The binder covered a largely helical surface of the FAD assembly factor SdhE, where a hydrophobic patch of tryptophan, methionine, valine and leucine side chains lay among acidic residues, loop residues and the C-terminal tail. Every structure and binding outcome described here came from computation, and none was measured.

Target sequence: MDEARIKRLRWRTRRGTRELDALFGGWLDERFAGADEAQRQAFEELLDVQDPDLWDWVMGHAKATRPDWQAIIDDIRSRHRL

Starting minibinder, 68 residues: SLLRRFYRDLAEYQGDMTPKNRLRAREMFASFLRLRREGNEEGMELIFGFFQHRVRFARARRRAAAAQ

A model of the two together, with the target as the first chain:
């Protein structure tokens, strides 16, 4: 049962910008329950990254510093055709 | 239109950006044009929103400089 974990992550995806809220909240909604624990943990750690770095990665102007984070970023970009 | 707003704000504020941020803003504009050609309205709005955060920072820097 991961309901409490998902609820806490939902609050963390609300970063004060509509764009980041939509992208990371969307991944939480669509992928988190089906992801393995390693990817779930990677997503939780990705939410600790500073917003300007997340913006650069989502826009494709820089690569994430970890391959597991980059896989999540790539999935977000693909889902939104960015 | 978003295209007119993007172009106007880029022209108006890129001089108030750091060189790195100016490069990123121009890269965002190129992405915006690509997304427009592809008919990706959601993507256009997302990229424009990200760009507007840089404009807000540039406006704040201009205001702070003017207050000195």
């Amino acid at each position: 049962m991961d309901e409490a974990r998902i609820k806490r992550l939902r609050w963390r995806t609300r970063r004060g910008t509509r764009e980041l809220d939509a992208l990371f909240g969307g991944w939480l909604d669509e992928r988190f329950a089906g992801a393995d624990e390693a990817q779930r943990q990677a997503f939780e750690e990705l939410l600790d990254v500073q917003d300007p770095d997340l913006w650069d990665w989502v826009m494709g102007h820089a690569k994430a510093t970890r391959p597991d984070w980059q896989a999540i970023i790539d999935d977000i970009r693909s889902r939104h055709r960015l | 239109s978003l295209l007119r707003r993007f172009y106007r704000d880029l022209a108006e504020y890129q001089g108030d950006m750091t060189p790195k941020n100016r490069l990123r803003a121009r890269e965002m504009f190129a992405s915006f044009l690509r997304l427009r050609r592809e008919g990706n309205e959601e993507g256009m709005e997302l990229i424009f929103g990200f760009f507007q955060h840089r404009v807000r920072f540039a406006r704040a820097r201009r205001r702070a400089a003017a207050a000195q």

From the binder's helix 3, F50 lay against SdhE E19, L20, L23, W55, V58 and M59, flanked by its neighbours L46 and H53. Binder R24 and R54 formed salt bridges with target D56, while binder R34, N40 and E42 hydrogen-bonded to the target's C-terminal end. Each mutant was made from the best design so far, called the baseline, and compared with it.

## G39→Q/G49→H

Computed binding fell sharply with G39→Q/G49→H. The loop residue G39 had only grazed SdhE R81, as G49 in helix 3 had grazed SdhE E19. The mutant could not be placed reliably, so its contacts were unknown. Histidine may have needed more room than position 49 offered, or the loop may have relied on glycine's flexibility.

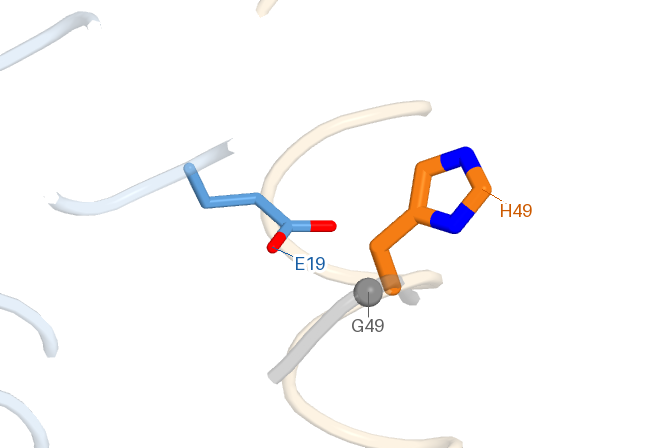
G49→H beside SdhE E19, with the old residue in gray, the new side chain in orange and target residues in blue. In every panel, a dashed line is a polar contact in that particular model; only those that persist from model to model count as bonds in the text.

## E42→D/I47→T

The helix 3 mutations E42→D/I47→T were expected to hurt badly. E42 had hydrogen-bonded to target H80, and I47 had brushed target M59. Both side chains became smaller, but no dependable model of the complex emerged to show which change mattered.

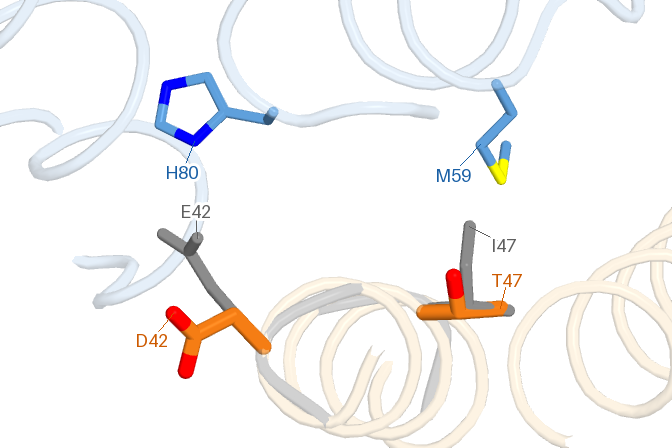
E42→D/I47→T laid onto the baseline pose, with SdhE M59 and H80.

## E27→L/R54→I

With E27→L/R54→I, computed binding went up, and this mutant became the baseline. L27 in helix 2 rested on SdhE H61 as the glutamate had. In helix 3, position 54 exchanged its salt bridge to target D56 for packing against target W55. Binder S31 gained a hydrogen bond to target H61, while binder R24 lost touch with that histidine and binder F50 with target L23. Aliphatic side chains plausibly suited the target's rings, though neither mutation was tested alone.

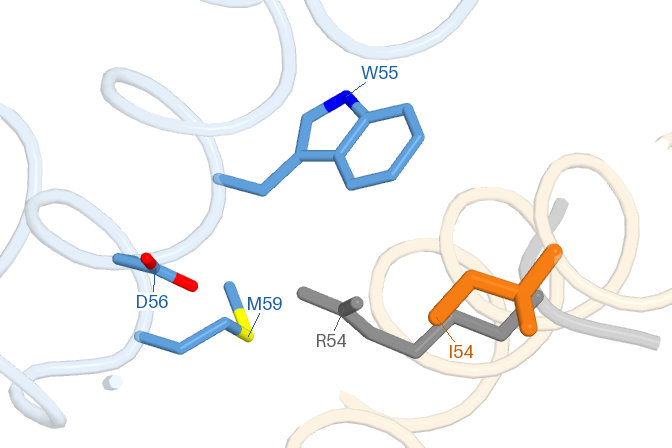
R54→I near SdhE W55, D56 and M59.

## I54→M/F57→W

I54→M/F57→W, both in helix 3, lowered computed binding. I54 had packed against target W55 and F57 had skimmed it, but neither replacement held a steady contact. Binder L46 also came away from target L23, and binder F50 from target M59. The branched isoleucine may have fitted the tryptophan better than a flexible methionine did.

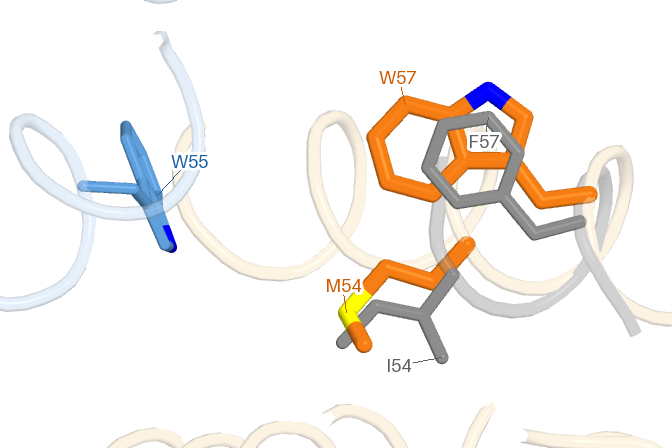
I54→M/F57→W beside SdhE W55.

## R24→S/L46→Q

A large drop in computed binding followed R24→S/L46→Q. In helix 2, R24 had leaned on target P52 and paired with target D56, while L46 in helix 3 had covered target E19 and L23. The mutant had no trustworthy bound arrangement. Serine cannot form that salt bridge, and glutamine is a polar partner for a leucine, so either could have contributed.

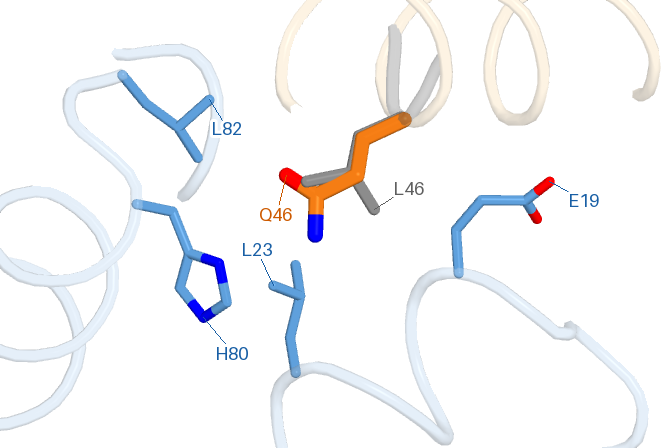
L46→Q laid onto the baseline pose, with SdhE E19, L23, H80 and L82.

## L27→N/R34→L

Computed binding held about level with L27→N/R34→L in helix 2, and the baseline was kept. N27 still lay against SdhE H61 and added a backbone hydrogen bond to it. L34 made no lasting contact where R34 had grazed target L82. Binder R24 gained packing on target W55, and binder N40 lost its bond to the target H80 backbone, changes that may have offset one another.

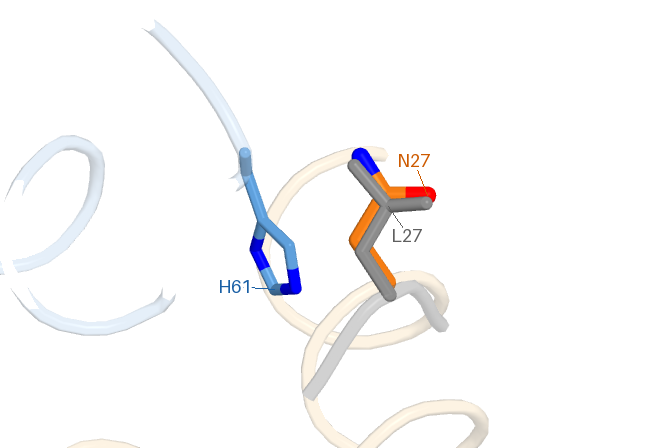
L27→N next to SdhE H61.

## R34→Q/N40→R

R34→Q/N40→R was expected to hurt. From the loop between helices 2 and 3, N40 had hydrogen-bonded to the backbone of target H80 and R81. R40 kept only the bond to R81 and brought its positive charge close to that arginine, probably an unfavorable pairing. Q34 lost the faint contact with target L82.

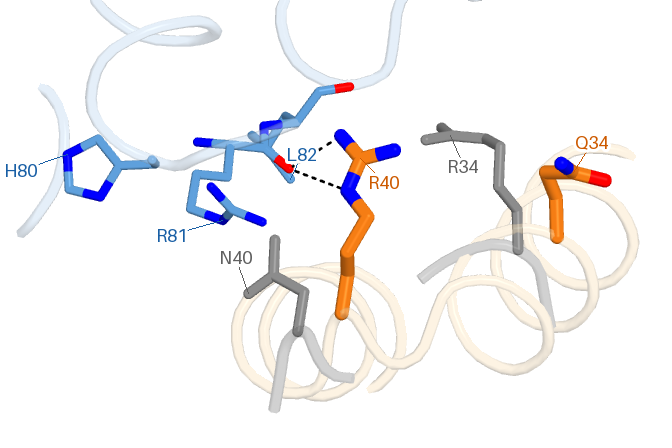
R34→Q/N40→R near SdhE H80, R81 and L82.

## F50→K/I54→W

F50→K/I54→W sent computed binding far down. On helix 3, F50 had filled the hydrophobic patch around target L20, W55, V58 and M59, with I54 alongside on target W55. No convincing complex was predicted. Burying a lysine's charge there would probably have been costly, and the bulky tryptophan may have added crowding.

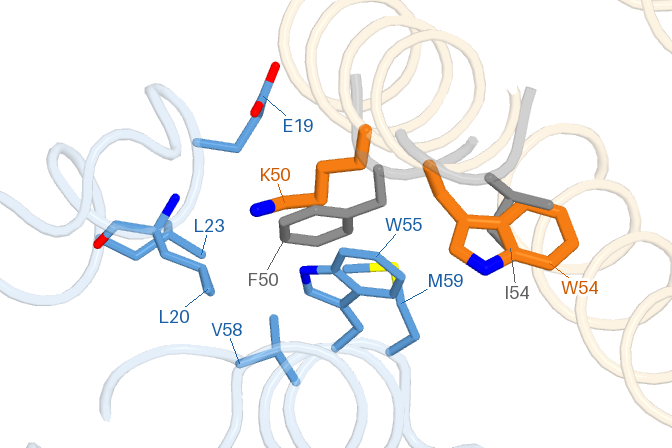
F50→K/I54→W laid onto the baseline pose, with SdhE E19, L20, L23, W55, V58 and M59.

## R24→M/L35→M

The helix 2 pair R24→M/L35→M cut computed binding severely. R24 had engaged target P52 and D56, whereas L35 had only brushed target R81 and L82. The mutant's placement was uncertain, but methionine, like serine earlier, lacked the charge for a salt bridge, making position 24 a plausible cause.

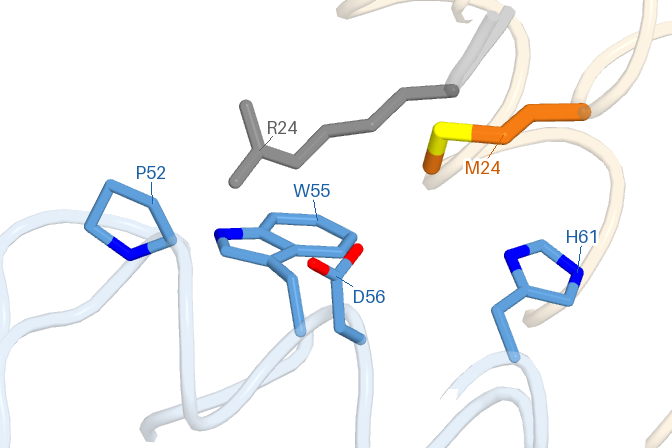
R24→M among SdhE P52, W55, D56 and H61.

## I47→W/F50→W

Computed binding went down steeply with I47→W/F50→W in helix 3. W47 kept the isoleucine's contact with target M59, but the binder shifted. W50 left target E19, L20 and V58 and sat on target W55, M59 and H61. Binder M28 reached target H61, while binder H53 and I54 lost target W55, and H53 also lost its hydrogen bond to target E19. The larger rings apparently did not fit the original arrangement.

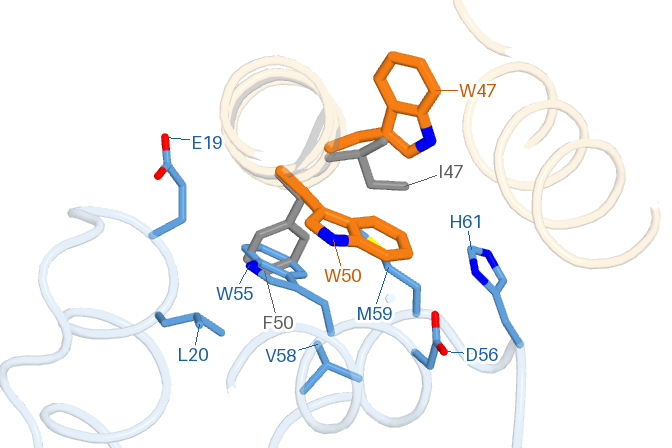
I47→W/F50→W with SdhE E19, L20, W55, V58, M59 and H61.

## S31→L/E42→H

S31→L/E42→H was expected to hurt considerably. In helix 2, L31 traded the serine's hydrogen bond to SdhE H61 for packing on SdhE M59, and H42 lost the glutamate's bond to SdhE H80. Binder L46 picked up target H80, but binder I54 left target W55. Position 31 may have needed a small polar side chain.

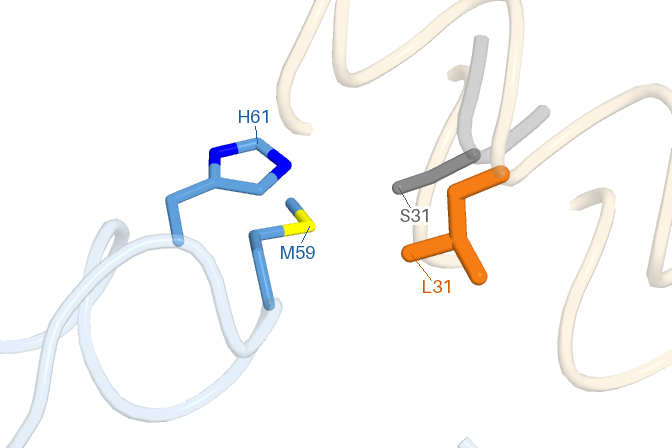
S31→L near SdhE M59 and H61.

## L27→K/L35→Y

For L27→K/L35→Y in helix 2, computed binding was far lower. K27 still rested on target H61, and Y35 packed against target L82, which the leucine had scarcely reached. Binder N40 lost its bond to the target H80 backbone, but that had also happened in the neutral L27→N/R34→L mutant, so the contacts did not explain the large drop.

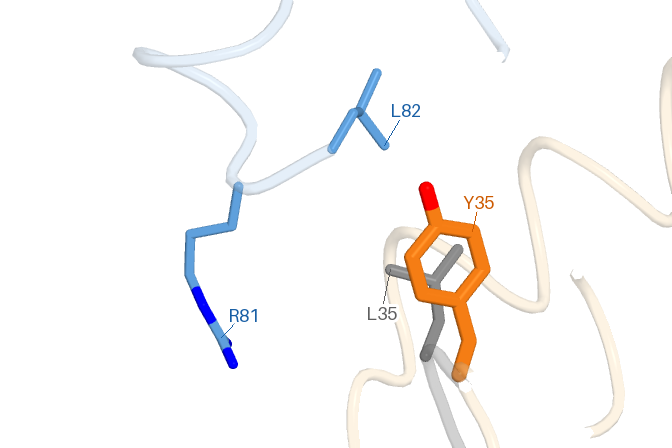
L35→Y beside SdhE R81 and L82.

## S31→F/L35→P

A steep fall in computed binding came with S31→F/L35→P. S31 had hydrogen-bonded to target H61, and L35 had lain at the edge of the target's tail. The mutant found no reliable position on SdhE. Phenylalanine may have been too large for the serine's space, and proline, which lacks a backbone amide hydrogen, may have disturbed helix 2.

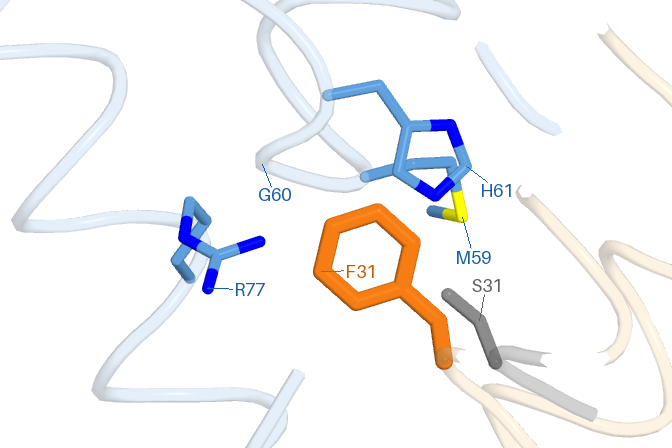
S31→F laid onto the baseline pose, with SdhE M59, G60, H61 and R77.

## E42→K/G49→A

E42→K/G49→A, in helix 3, greatly reduced computed binding. K42 gave up the hydrogen bond to target H80, and binder N40 lost its bond to that residue's backbone. A49 pressed on target E19, which glycine had hardly met. Together with the earlier histidine mutant, this suggested little room at position 49, although neither mutant isolated it.

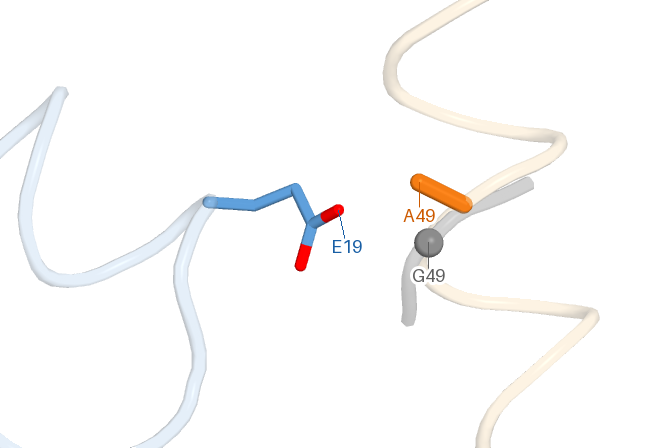
G49→A against SdhE E19.

## L27→Y/R34→A

The helix 2 mutations L27→Y/R34→A were expected to hurt a great deal. Y27 stayed on target H61, A34 lost the arginine's marginal contact with target L82, and binder N40 again let go of the target H80 backbone. These modest changes left the size of the effect unexplained.

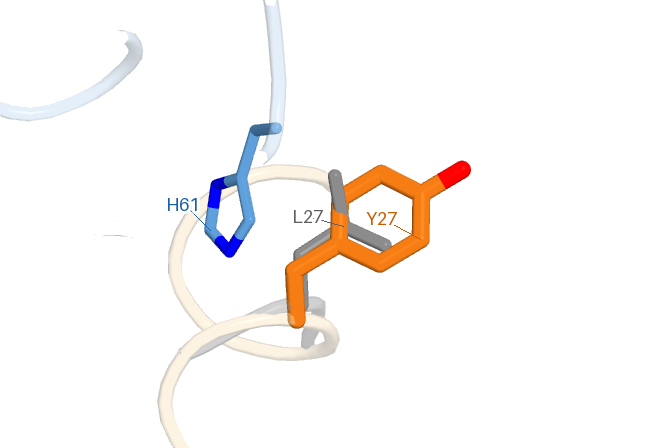
L27→Y next to SdhE H61.

## I47→T/R56→E

Computed binding rose with I47→T/R56→E in helix 3, and both mutations entered the baseline. T47 lay against target M59 as isoleucine had, and binder position 56 made no steady target contact before or after. The contacts offered no clear reason for the gain, though E56 might have eased charge repulsion within the arginine-rich helix. Threonine's acceptance here hinted that E42→D, or the different background, lay behind the earlier E42→D/I47→T result.

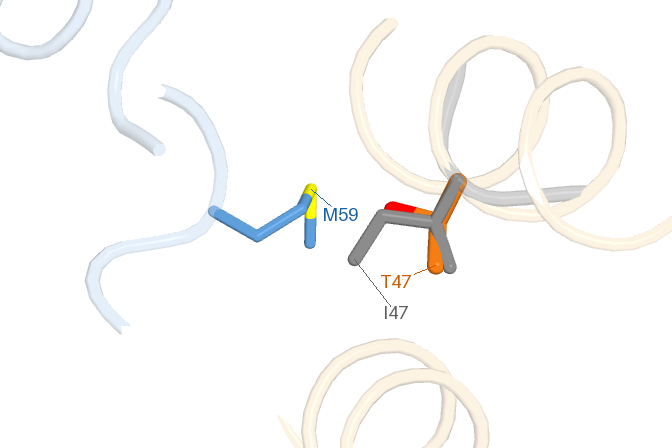
I47→T beside SdhE M59.

## L27→F/N40→G

L27→F/N40→G brought computed binding down sharply. F27 kept the packing on target H61 but lacked the backbone hydrogen bond that L27 made in this baseline. G40 lost the loop's hold on target H80 and R81. Hydrogen bonds from binder S31 and R34 to target H61 and L82 also disappeared, and new packing by binder L46 and F50 did not compensate. The polar contacts around the patch seemed to matter more than those additions.

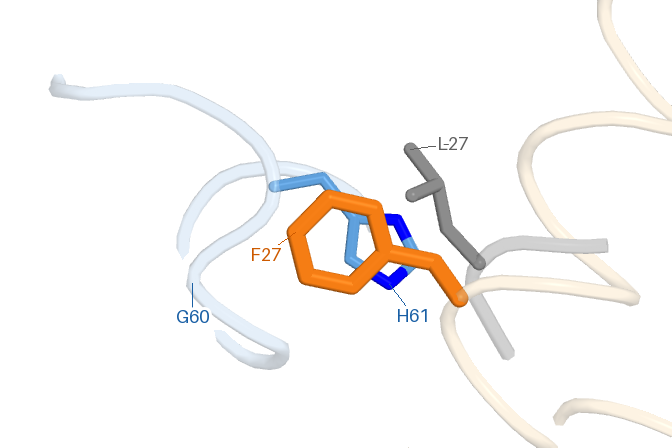
L27→F near SdhE G60 and H61.

## Y7→R/E42→K

Y7→R/E42→K was expected to help, and it was carried forward as the baseline. Position 7 in helix 1 had no stable target contact with either residue. K42 lost the hydrogen bond to target H80, while binder F50 gained contact with target T17. The source of the improvement was unclear, but the H80 bond was dispensable here, which pointed toward the alanine as the problem in E42→K/G49→A.

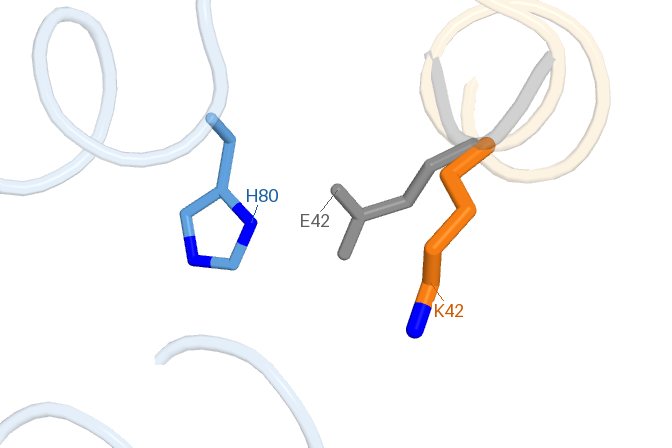
E42→K near SdhE H80.

## R24→K/L27→Y

Computed binding dropped far below the baseline with R24→K/L27→Y in helix 2. K24 preserved the salt bridge to target D56, but its packing moved from target P52 and D56 to target H61. Y27 lay on that histidine without the backbone hydrogen bond, and binder S31 lost its bond there too. Binder F50 exchanged target T17 for L23. Charge alone may have been insufficient at position 24, or tyrosine may again have suited position 27 poorly.

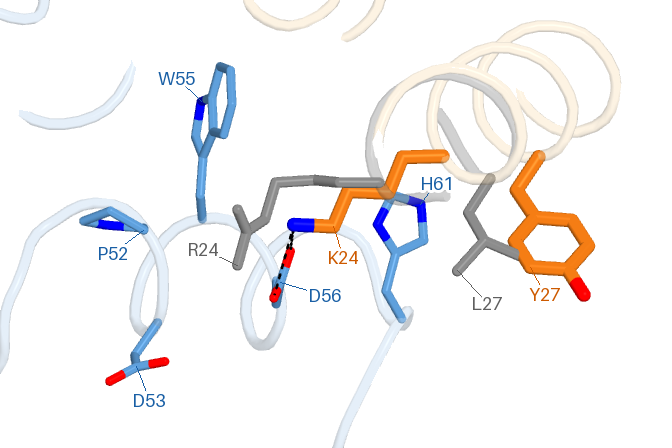
R24→K/L27→Y with SdhE P52, D53, W55, D56 and H61.

## The design and its interface

The best design was the Y7→R/E42→K mutant, which carried Y7→R/E27→L/E42→K/I47→T/R54→I/R56→E relative to the start. Its computed binding was far higher than the starting design's, and its interface was predicted with confidence.

Final sequence: SLLRRFRRDLAEYQGDMTPKNRLRARLMFASFLRLRREGNEKGMELTFGFFQHIVEFARARRRAAAAQ

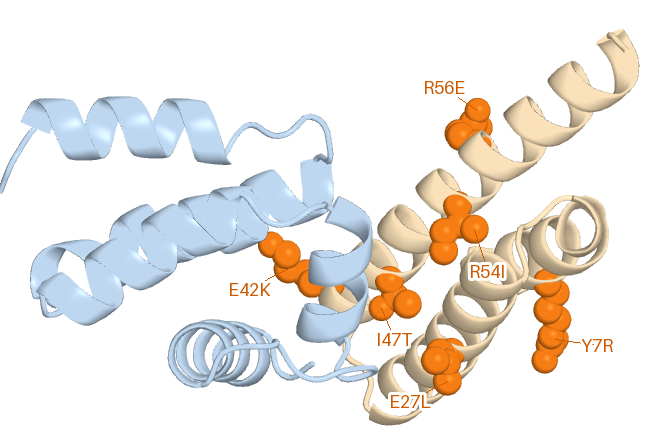
The final complex, with SdhE in pale blue, the binder in pale orange and side chains that differ from the start as orange spheres.

Because mutations came in pairs, preferences at single positions remained inferences. The predictions favored a closely fitted, mostly nonpolar face on binder helix 3: phenylalanine at 50 in the central patch, leucine at 46 against target E19 and L23, isoleucine at 54 on target W55, and threonine or isoleucine at 47 on target M59. Binder H53 and M28, never varied, also covered target W55.

Around that core, they favored arginine at 24 for target D56, leucine or asparagine at 27 and a small hydrogen-bonding serine at 31 for target H61, and asparagine at 40 for the backbone of the target's tail. They weighed against lysine or tryptophan at 50, aromatic rings at 27, bulky residues at 31, and replacing the binder's L35 or G49.